# Tuning an antibody against a Kribbella acetyltransferase

The target is a putative GNAT family acetyltransferase from Kribbella.

Target sequence: MSSEGQAAAAEDLIDNTGQGRFELCRDGELVGWLYYTHLRPNRYALQHTEVESSHQHQGVAGAMVRRVLDEIRSREGTITAICPFVVDYLSRTTTYADLIDGRHPGYSNRAAAESAARAKAGG

Starting antibody Fv, numbered sequentially along each chain: VH: QVQLVQSGAEVKETGESLNISCKVSGNSFTFHGISWVRQMPGNGLEWMGRIAPYYSDINYRPSFQGHVTISADKSTSTAYLQWRSLKASDTAMYYCARSNGFFFDGIIYYSALQIWGQGTMVTVSS VL: EIVMTQSPLTLPVTPGAPASISCRSSQSLLDYFDNNLLDWYLQKPGQSPQLLIYLASSRYSGVPDRFSGSGSGTDFTLKISRVEAEDVGVYYCMQSLRGVDFGQGTRLEIK

Backbone model:
């Protein structure tokens, strides 16, 4: 049972399969989303994380990534880490090491993921 | 429930300009690509090109480069296919279709064309 | 461009019988993620194309399980285990590894 502040029961994770993204909602308001693509059944390429501008710097991205990783574990899935934030999150804990796809893990460090992300923006 | 809604049928003469549209309803442009596909009367499907506004990526089949322009307006979630000067051989059905896309290690990967518009019939008389 | 060759181009089938359509690409369609970027579409008479199979073998949402895809690299097959009247139309394979190319289509007809 979560003992987080006063709003723990108002947080929902929704899998928007039509958009290819997980959505984090607080009190019915969309506060963050994490884009993914299925590379194979139960293999998730986690490509990009966004947080609604008025909710930035409030721990939304970290909470969302945790919820997404828990959900993928419950589906017995694996991940390919593309998003710099996800790569960084995974570098700070061993809790989800078992979810990283053995054949296609994605980026192994934040700098590599960020360099690739900047290259995409340039062109 | 994402839908692609195309502008209505067009009857034109050679040399005229034309702009047809494909509006994405239900959701905004994000990591998606919008392709234009031509089907000439009695013929198969032919990919013309794709735009992915988030990635600043536009690709044309070489045979269409210079003849048509593909563009988009993010604020209205609308993609466009434009001719400056129509030819009789432009008589065809034109579909727009949406794919997902993601960027990894210098490459944008596009998925299957999951959602299709209803088509826009263009008839060009000489 | 990748040349996509379908066979047969016309496929008459007795109702209830199986059907098989072949698609061959001029280059391997295998990407970095070990996915074959080969999709199958059906265009029913008077309708827009609809996605049936993606990544060579995955059925799209709502597609009946009598449709299946297989193959890898350059050789791909779409199978219909029991053809129904509603399956009439033109079937296209499509590659999306380098640009996009469609096969020339296979017209499935009921005898």
């Amino acid at each position: 049972m979560s003992s987080e502040g006063q709003a723990a029961a108002a947080e929902d994770l929704i899998d928007n399969t039509g958009q290819g993204r997980f959505e984090l909602c607080r009190d019915g308001e969309l506060v963050g989303w994490l884009y993914y693509t299925h590379l194979r059944p139960n293999r998730y390429a986690l490509q990009h994380t966004e947080v609604e501008s008025s909710h930035q710097h409030q721990g939304v991205a970290g909470a969302m990534v945790r919820r997404v990783l828990d959900e993928i574990r419950s589906r017995e899935g694996t991940i390919t880490a593309i998003c710099p934030f996800v790569v960084d999150y995974l570098s700070r804990t061993t809790t989800y090491a078992d979810l990283i796809d053995g054949r296609h893990p994605g980026y192994s460090n934040r700098a590599a993921a960020e360099s690739a992300a900047r290259a995409k923006a340039g062109g | 429930q994402v839908q692609l809604v195309q502008s209505g049928a067009e009857v034109k003469e050679t040399g005229e300009s034309l702009n047809i549209s494909c509006k994405v309803s239900g959701n905004s442009f994000t990591f998606h690509g919008i392709s234009w596909v031509r089907q000439m009367p009695g013929n198969g499907l032919e990919w013309m090109g794709r735009i992915a506004p988030y990635y600043s990526d536009i690709n044309y089949r070489p045979s269409f480069q210079g003849h048509v322009t593909i563009s988009a307006d993010k604020s209205t979630s609308t993609a466009y296919l434009q001719w400056r000067s129509l030819k009789a051989s432009d008589t065809a059905m034109y579909y727009c279709a949406r794919s997902n896309g993601f960027f990894f290690d210098g490459i944008i990967y596009y998925s299957a064309l999951q959602i299709w518009g209803q088509g826009t019939m263009v008839t060009v008389s000489s | 461009e990748i040349v996509m060759t379908q066979s047969p181009l016309t496929l008459p089938v007795t109702p209830g019988a199986p059907a098989s359509i072949s698609c061959r690409s001029s280059q391997s369609l295998l990407d970095y993620f070990d996915n074959n970027l080969l999709d199958w579409y059906l265009q029913k008479p008077g309708q827009s194309p609809q996605l049936l199979i993606y990544l060579a073998s995955s059925r799209y949402s709502g597609v009946p399980d009598r449709f299946s895809g297989s193959g890898s690299g350059t050789d791909f097959t779409l199978k219909i285990s029991r053809v129904e009247a509603e399956d009439v139309g033109v079937y296209y394979c499509m590659q999306s590894l380098r640009g996009v190319d469609f096969g020339q289509g296979t017209r499935l007809e009921i005898k």

All structures and binding effects here come from a computer model's assessment of the interface, not from experiments.

## Mutant 1: heavy-chain F31→Y + light-chain Y32→R

These replacements add a hydroxyl in CDR-H1 and trade a ring for a positive charge in CDR-L1. The model cannot place the starting antibody confidently on the target, so neither old residue has known partners.

The pair is predicted to diminish binding. Placement stays uncertain, and neither replacement can be blamed individually.

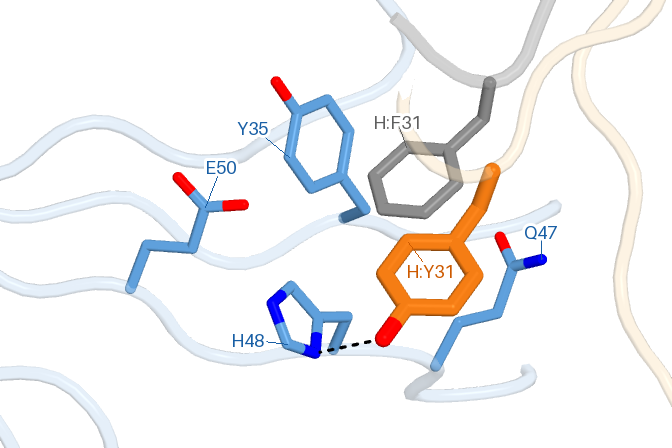
Heavy-chain F31→Y with target Y35, Q47, H48 and E50, showing the old side chain in gray, the new one in orange and target residues in blue. These views use one predicted model apiece and draw its polar contacts as dashes; the description keeps to bonds found in a majority of the models.

## Mutant 2: light-chain D34→W

A small acidic residue in CDR-L1, with no established contacts, becomes a bulky aromatic.

This mutant scores below the parent sequence. With no reliable pose, lost charge and added bulk are both possible causes.

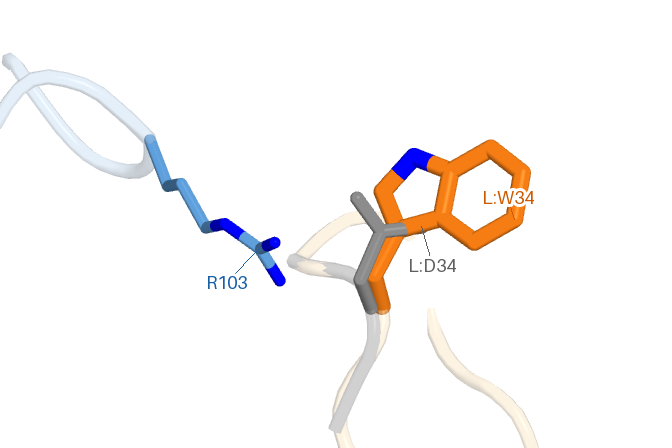
Light-chain D34→W with target R103, the old binder overlaid on the new pose.

## Mutant 3: heavy-chain F102→W

This replacement enlarges a CDR-H3 ring whose partners are likewise undefined.

Tryptophan is predicted to impair binding. The antibody still has no settled position, so contacts cannot tell us why.

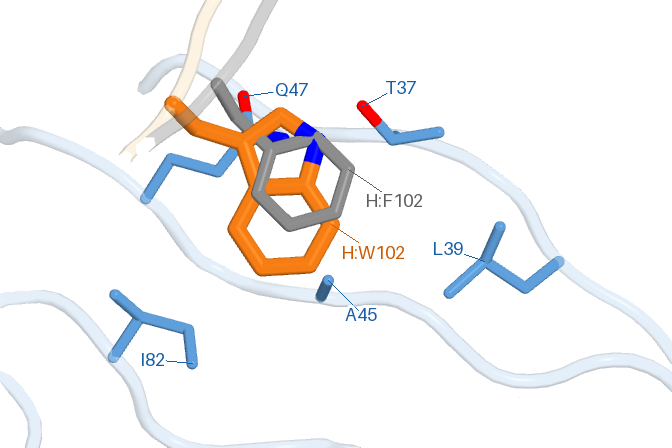
Heavy-chain F102→W with target T37, L39, A45, Q47 and I82.

## Mutant 4: light-chain F33→L

Leucine keeps this CDR-L1 position hydrophobic but removes its ring, which has no dependable contacts to compare.

By the score, the mutant is inferior. The flat ring may matter, though the pose remains too uncertain to show how.

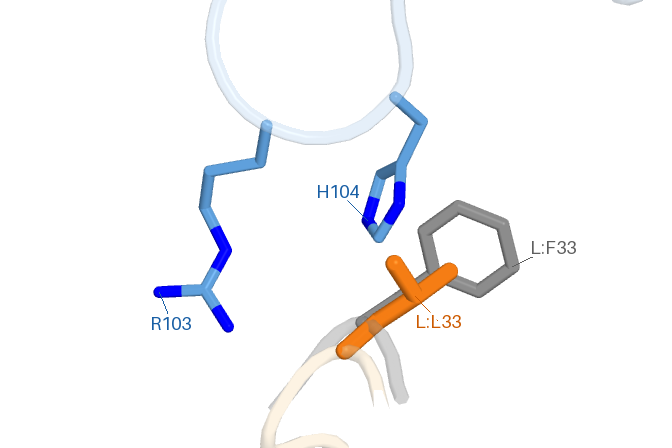
Light-chain F33→L with target R103 and H104, the old binder overlaid on the new pose.

## Mutant 5: heavy-chain Y55→Q

A CDR-H2 tyrosine, again without known partners, gives way to a flexible amide.

The replacement is predicted to be damaging, and no trustworthy pose emerges to explain it. The starting antibody remains the parent sequence.

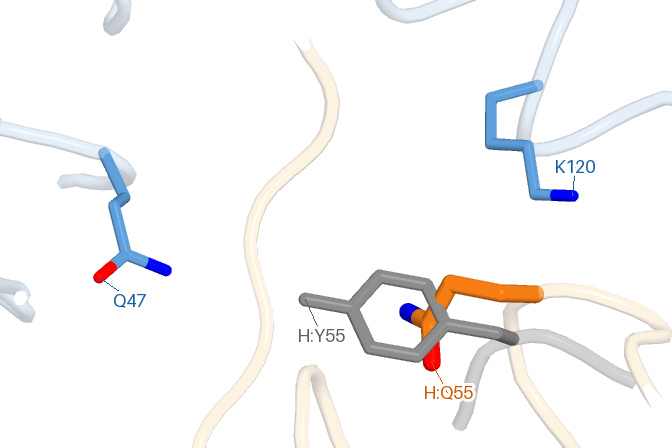
Heavy-chain Y55→Q with target Q47 and K120.

## Mutant 6: heavy-chain S28→D + G101→N

CDR-H1 gains a carboxylate, while a CDR-H3 glycine gains an amide side chain. Neither old residue has a defined place against the target.

The pair is predicted to boost binding greatly and becomes the parent sequence. The antibody now docks confidently. Heavy-chain D28 hydrogen-bonds to target Q19, including through the backbone, and heavy-chain N101 makes a backbone hydrogen bond to target Q47.

Aspartate is a good acceptor for a glutamine amide, and replacing glycine may steady CDR-H3. Either replacement, or both, could be responsible.

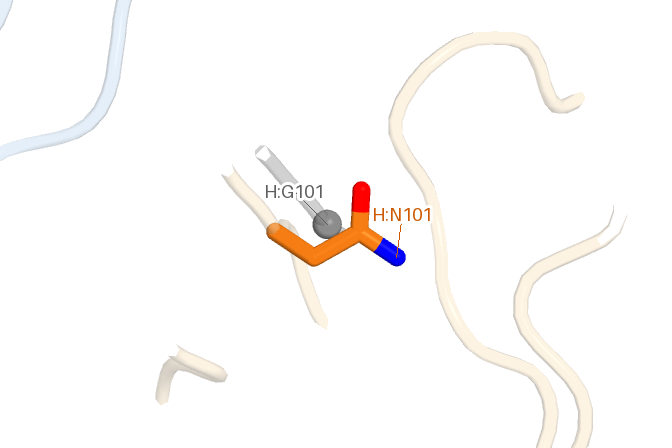
Heavy-chain G101→N, with no target residue near enough to be drawn.

## Mutant 7: heavy-chain F104→T

In CDR-H3, F104 rests against target I82, G106 and Y107. Threonine is much smaller and partly polar.

The mutant scores far below the parent sequence, and the confident pose disappears. A broad ring suits this largely nonpolar patch, and threonine probably cannot cover enough of it to anchor the loop.

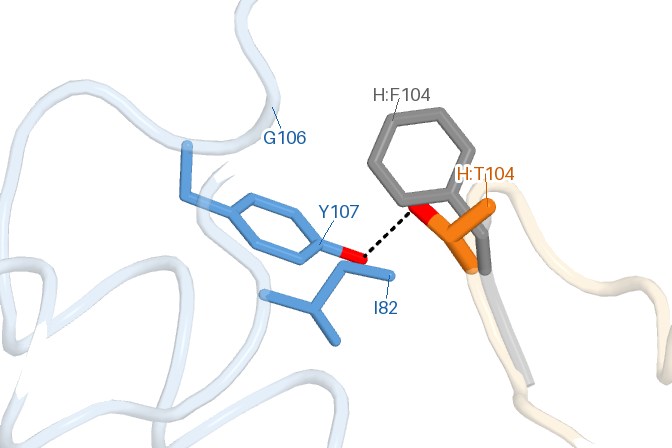
Heavy-chain F104→T with target I82, G106 and Y107.

## Mutant 8: light-chain F33→Y

F33 lies against target L39 and H104 and forms a backbone hydrogen bond with target R43. Tyrosine adds just a hydroxyl.

That small addition is predicted to impair binding severely, and the model can no longer place the antibody reliably. The hydroxyl may lack room or a polar partner. Since leucine also scored lower, in the starting antibody, this position seems to prefer an unadorned ring.

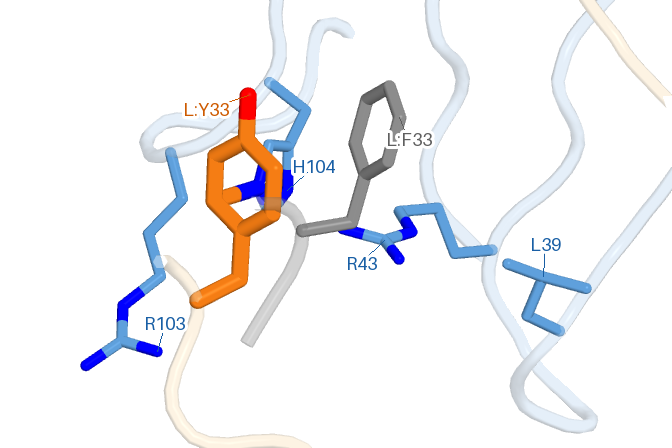
Light-chain F33→Y with target L39, R43, R103 and H104.

## Mutant 9: heavy-chain H32→F

This CDR-H1 histidine sits against target Q19 and hydrogen-bonds to its backbone. Phenylalanine offers a ring without polar atoms.

The replacement is inferior by the score. F32 touches target Q19 and Y35 but loses the hydrogen bond. Heavy-chain T30 also leaves target Y35, and light-chain N35 loses its bond to target R40.

New contacts elsewhere, including heavy-chain F31 against target E50, do not compensate. Histidine's ability to both pack and hydrogen-bond probably suits this polar loop better.

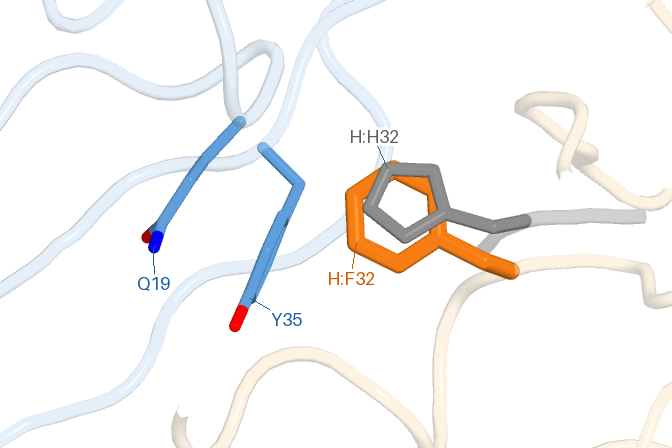
Heavy-chain H32→F with target Q19 and Y35.

## Mutant 10: heavy-chain N100→H

N100 in CDR-H3 only grazes target G20, Y36 and T37. Histidine is larger but still polar.

This mutant is predicted to improve binding and is carried forward. H100 brushes target T17, G18, Q19, G20 and T37. Its ring may fit the space beside that loop better, but such light contacts do not clearly explain the gain.

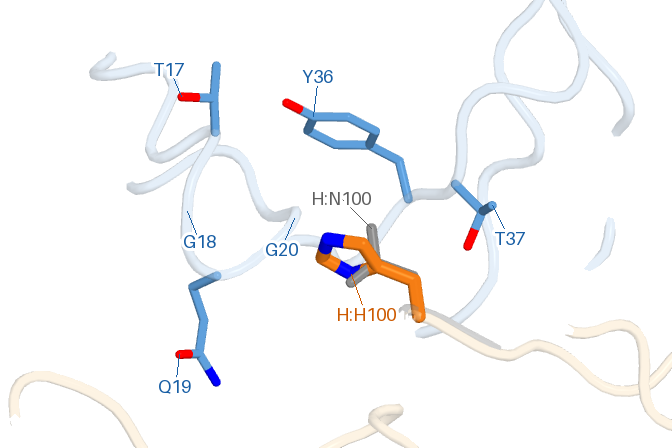
Heavy-chain N100→H with target T17, G18, Q19, G20, Y36 and T37.

## Mutant 11: heavy-chain F103→L

F103, also in CDR-H3, leans on K120 in a target helix. Leucine swaps its ring for a branched hydrocarbon.

The replacement is predicted to be tolerated, scoring about level, and the parent sequence keeps F103. Leucine maintains the contact, suggesting that either hydrophobic shape can lie along lysine's long carbon chain.

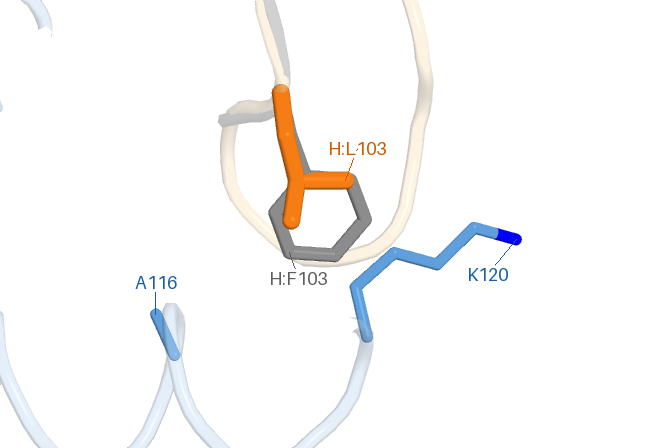
Heavy-chain F103→L with target A116 and K120.

## Mutant 12: light-chain L55→V

L55 in CDR-L2 makes only glancing contact with target L39 and R40. Valine is one carbon shorter.

The mutant scores above the parent sequence and takes its place. V55 merely skims target L39, and the gains appear elsewhere. Heavy-chain F102 now meets target A45, while light-chain Y32 forms a backbone hydrogen bond with target H104 and light-chain D34 settles against that same histidine. The shorter side chain may let neighboring loops seat more closely.

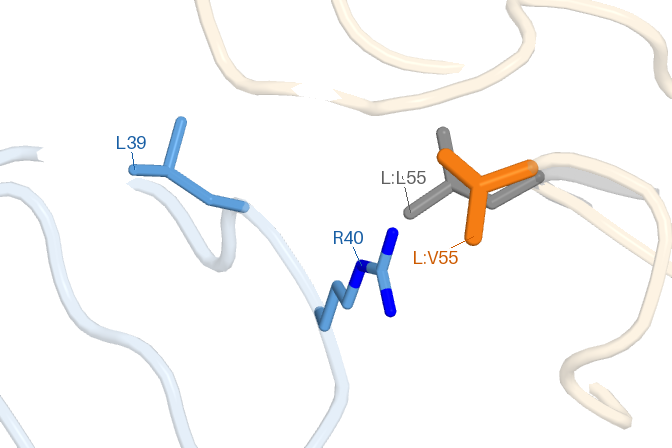
Light-chain L55→V with target L39 and R40.

## Mutant 13: heavy-chain Y54→S

This CDR-H2 tyrosine contacts A121, near the end of the target chain. Serine removes the ring but retains a hydroxyl.

The replacement is predicted to be advantageous and joins the parent sequence. S54 has no persistent target contact, but heavy-chain Y55 gains a hydrogen bond to target Q47. Heavy-chain H100 now packs against target T37, and light-chain V55 against target R40, although light-chain F33 and N35 lose contacts with target L39.

The old ring may have held the antibody away from a better fit.

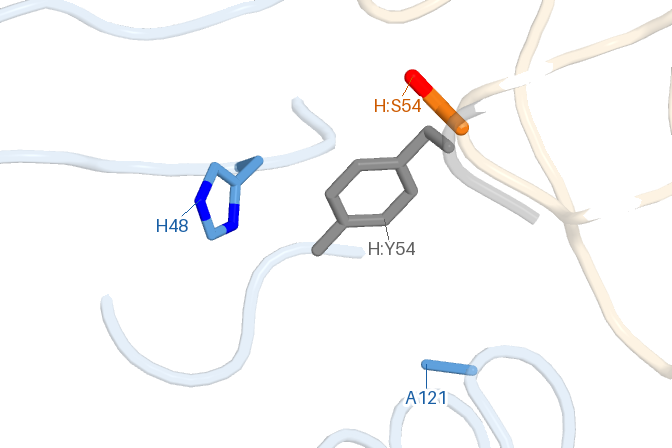
Heavy-chain Y54→S with target H48 and A121.

## Mutant 14: heavy-chain Y55→L + light-chain D31→S

Heavy-chain Y55 hydrogen-bonds to target Q47 and lies along target K120. Light-chain D31, in CDR-L1, hardly reaches target L39.

Together, the replacements are predicted to diminish binding sharply. Heavy-chain L55 still touches target K120 and gains a backbone hydrogen bond there, but the bond to Q47 is gone. Light-chain S31 makes no lasting contact.

The salt bridge from heavy-chain D57 to target K120 also breaks, and heavy-chain T30 and H100 lose contacts, despite some gains around target Q19 and L39. Losing tyrosine is a plausible cause, consistent with mutant 5, but the light-chain replacement may contribute.

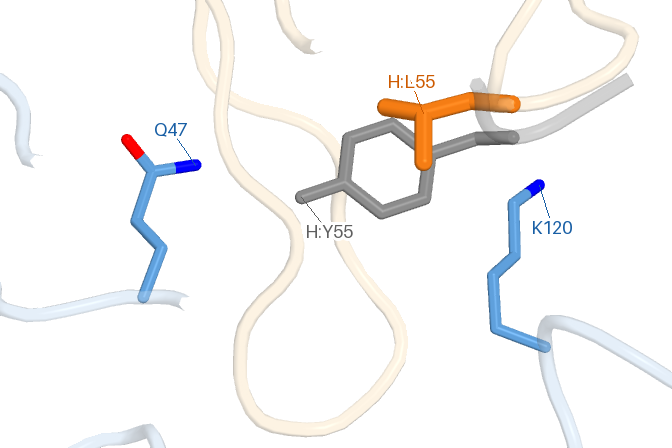
Heavy-chain Y55→L with target Q47 and K120.

## The resulting antibody

Mutant 13 is the best overall, with a confident pose and far better predicted binding than the start. It carries heavy-chain S28→D + Y54→S + N100→H + G101→N and light-chain L55→V.

Final sequence: VH: QVQLVQSGAEVKETGESLNISCKVSGNDFTFHGISWVRQMPGNGLEWMGRIAPSYSDINYRPSFQGHVTISADKSTSTAYLQWRSLKASDTAMYYCARSHNFFFDGIIYYSALQIWGQGTMVTVSS VL: EIVMTQSPLTLPVTPGAPASISCRSSQSLLDYFDNNLLDWYLQKPGQSPQLLIYVASSRYSGVPDRFSGSGSGTDFTLKISRVEAEDVGVYYCMQSLRGVDFGQGTRLEIK

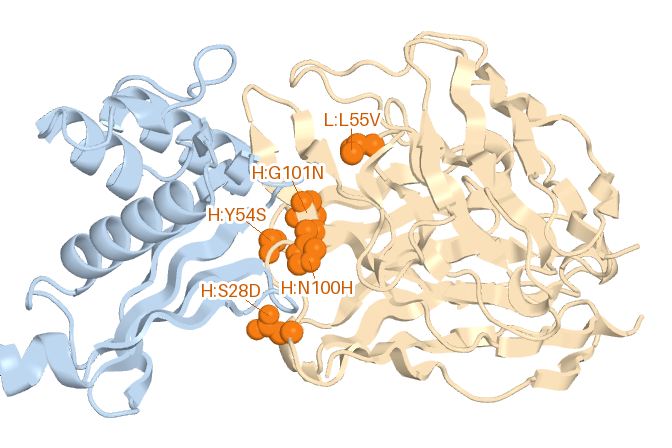
The final complex, with the target in pale blue, the antibody in pale orange and side chains that differ from the start as orange spheres.

## What this target wants

The predictions favor a hydrophobic CDR-H3 surrounded by polar contacts. Heavy-chain F104 should stay large and nonpolar over target I82, G106 and Y107. Heavy-chain F102 spans target T37, L39, A45, Q47 and I82, while heavy-chain position 103 accepts phenylalanine or leucine beside target K120.

Around the target's Q19 loop, the model prefers hydrogen-bonding side chains: heavy-chain H32, H100, and D28, tested only together with N101, whose backbone bonds reach target T37 and Q47. In CDR-H2, Y55 links target Q47 and K120, and D57 pairs with the lysine's charge.

On the light chain, the favored residues are F33 against target H104 and acidic D34, which forms a salt bridge with target R103. Smaller side chains score better at light-chain 55 and heavy-chain 54.

Above all, the predictions argue against threonine at heavy-chain 104, tyrosine at light-chain 33, and the combination of heavy-chain Y55→L + light-chain D31→S. They also discourage phenylalanine at heavy-chain 32. Tryptophan at heavy-chain 102 or light-chain 34 looks unfavorable too, though both were tested only without a confident pose.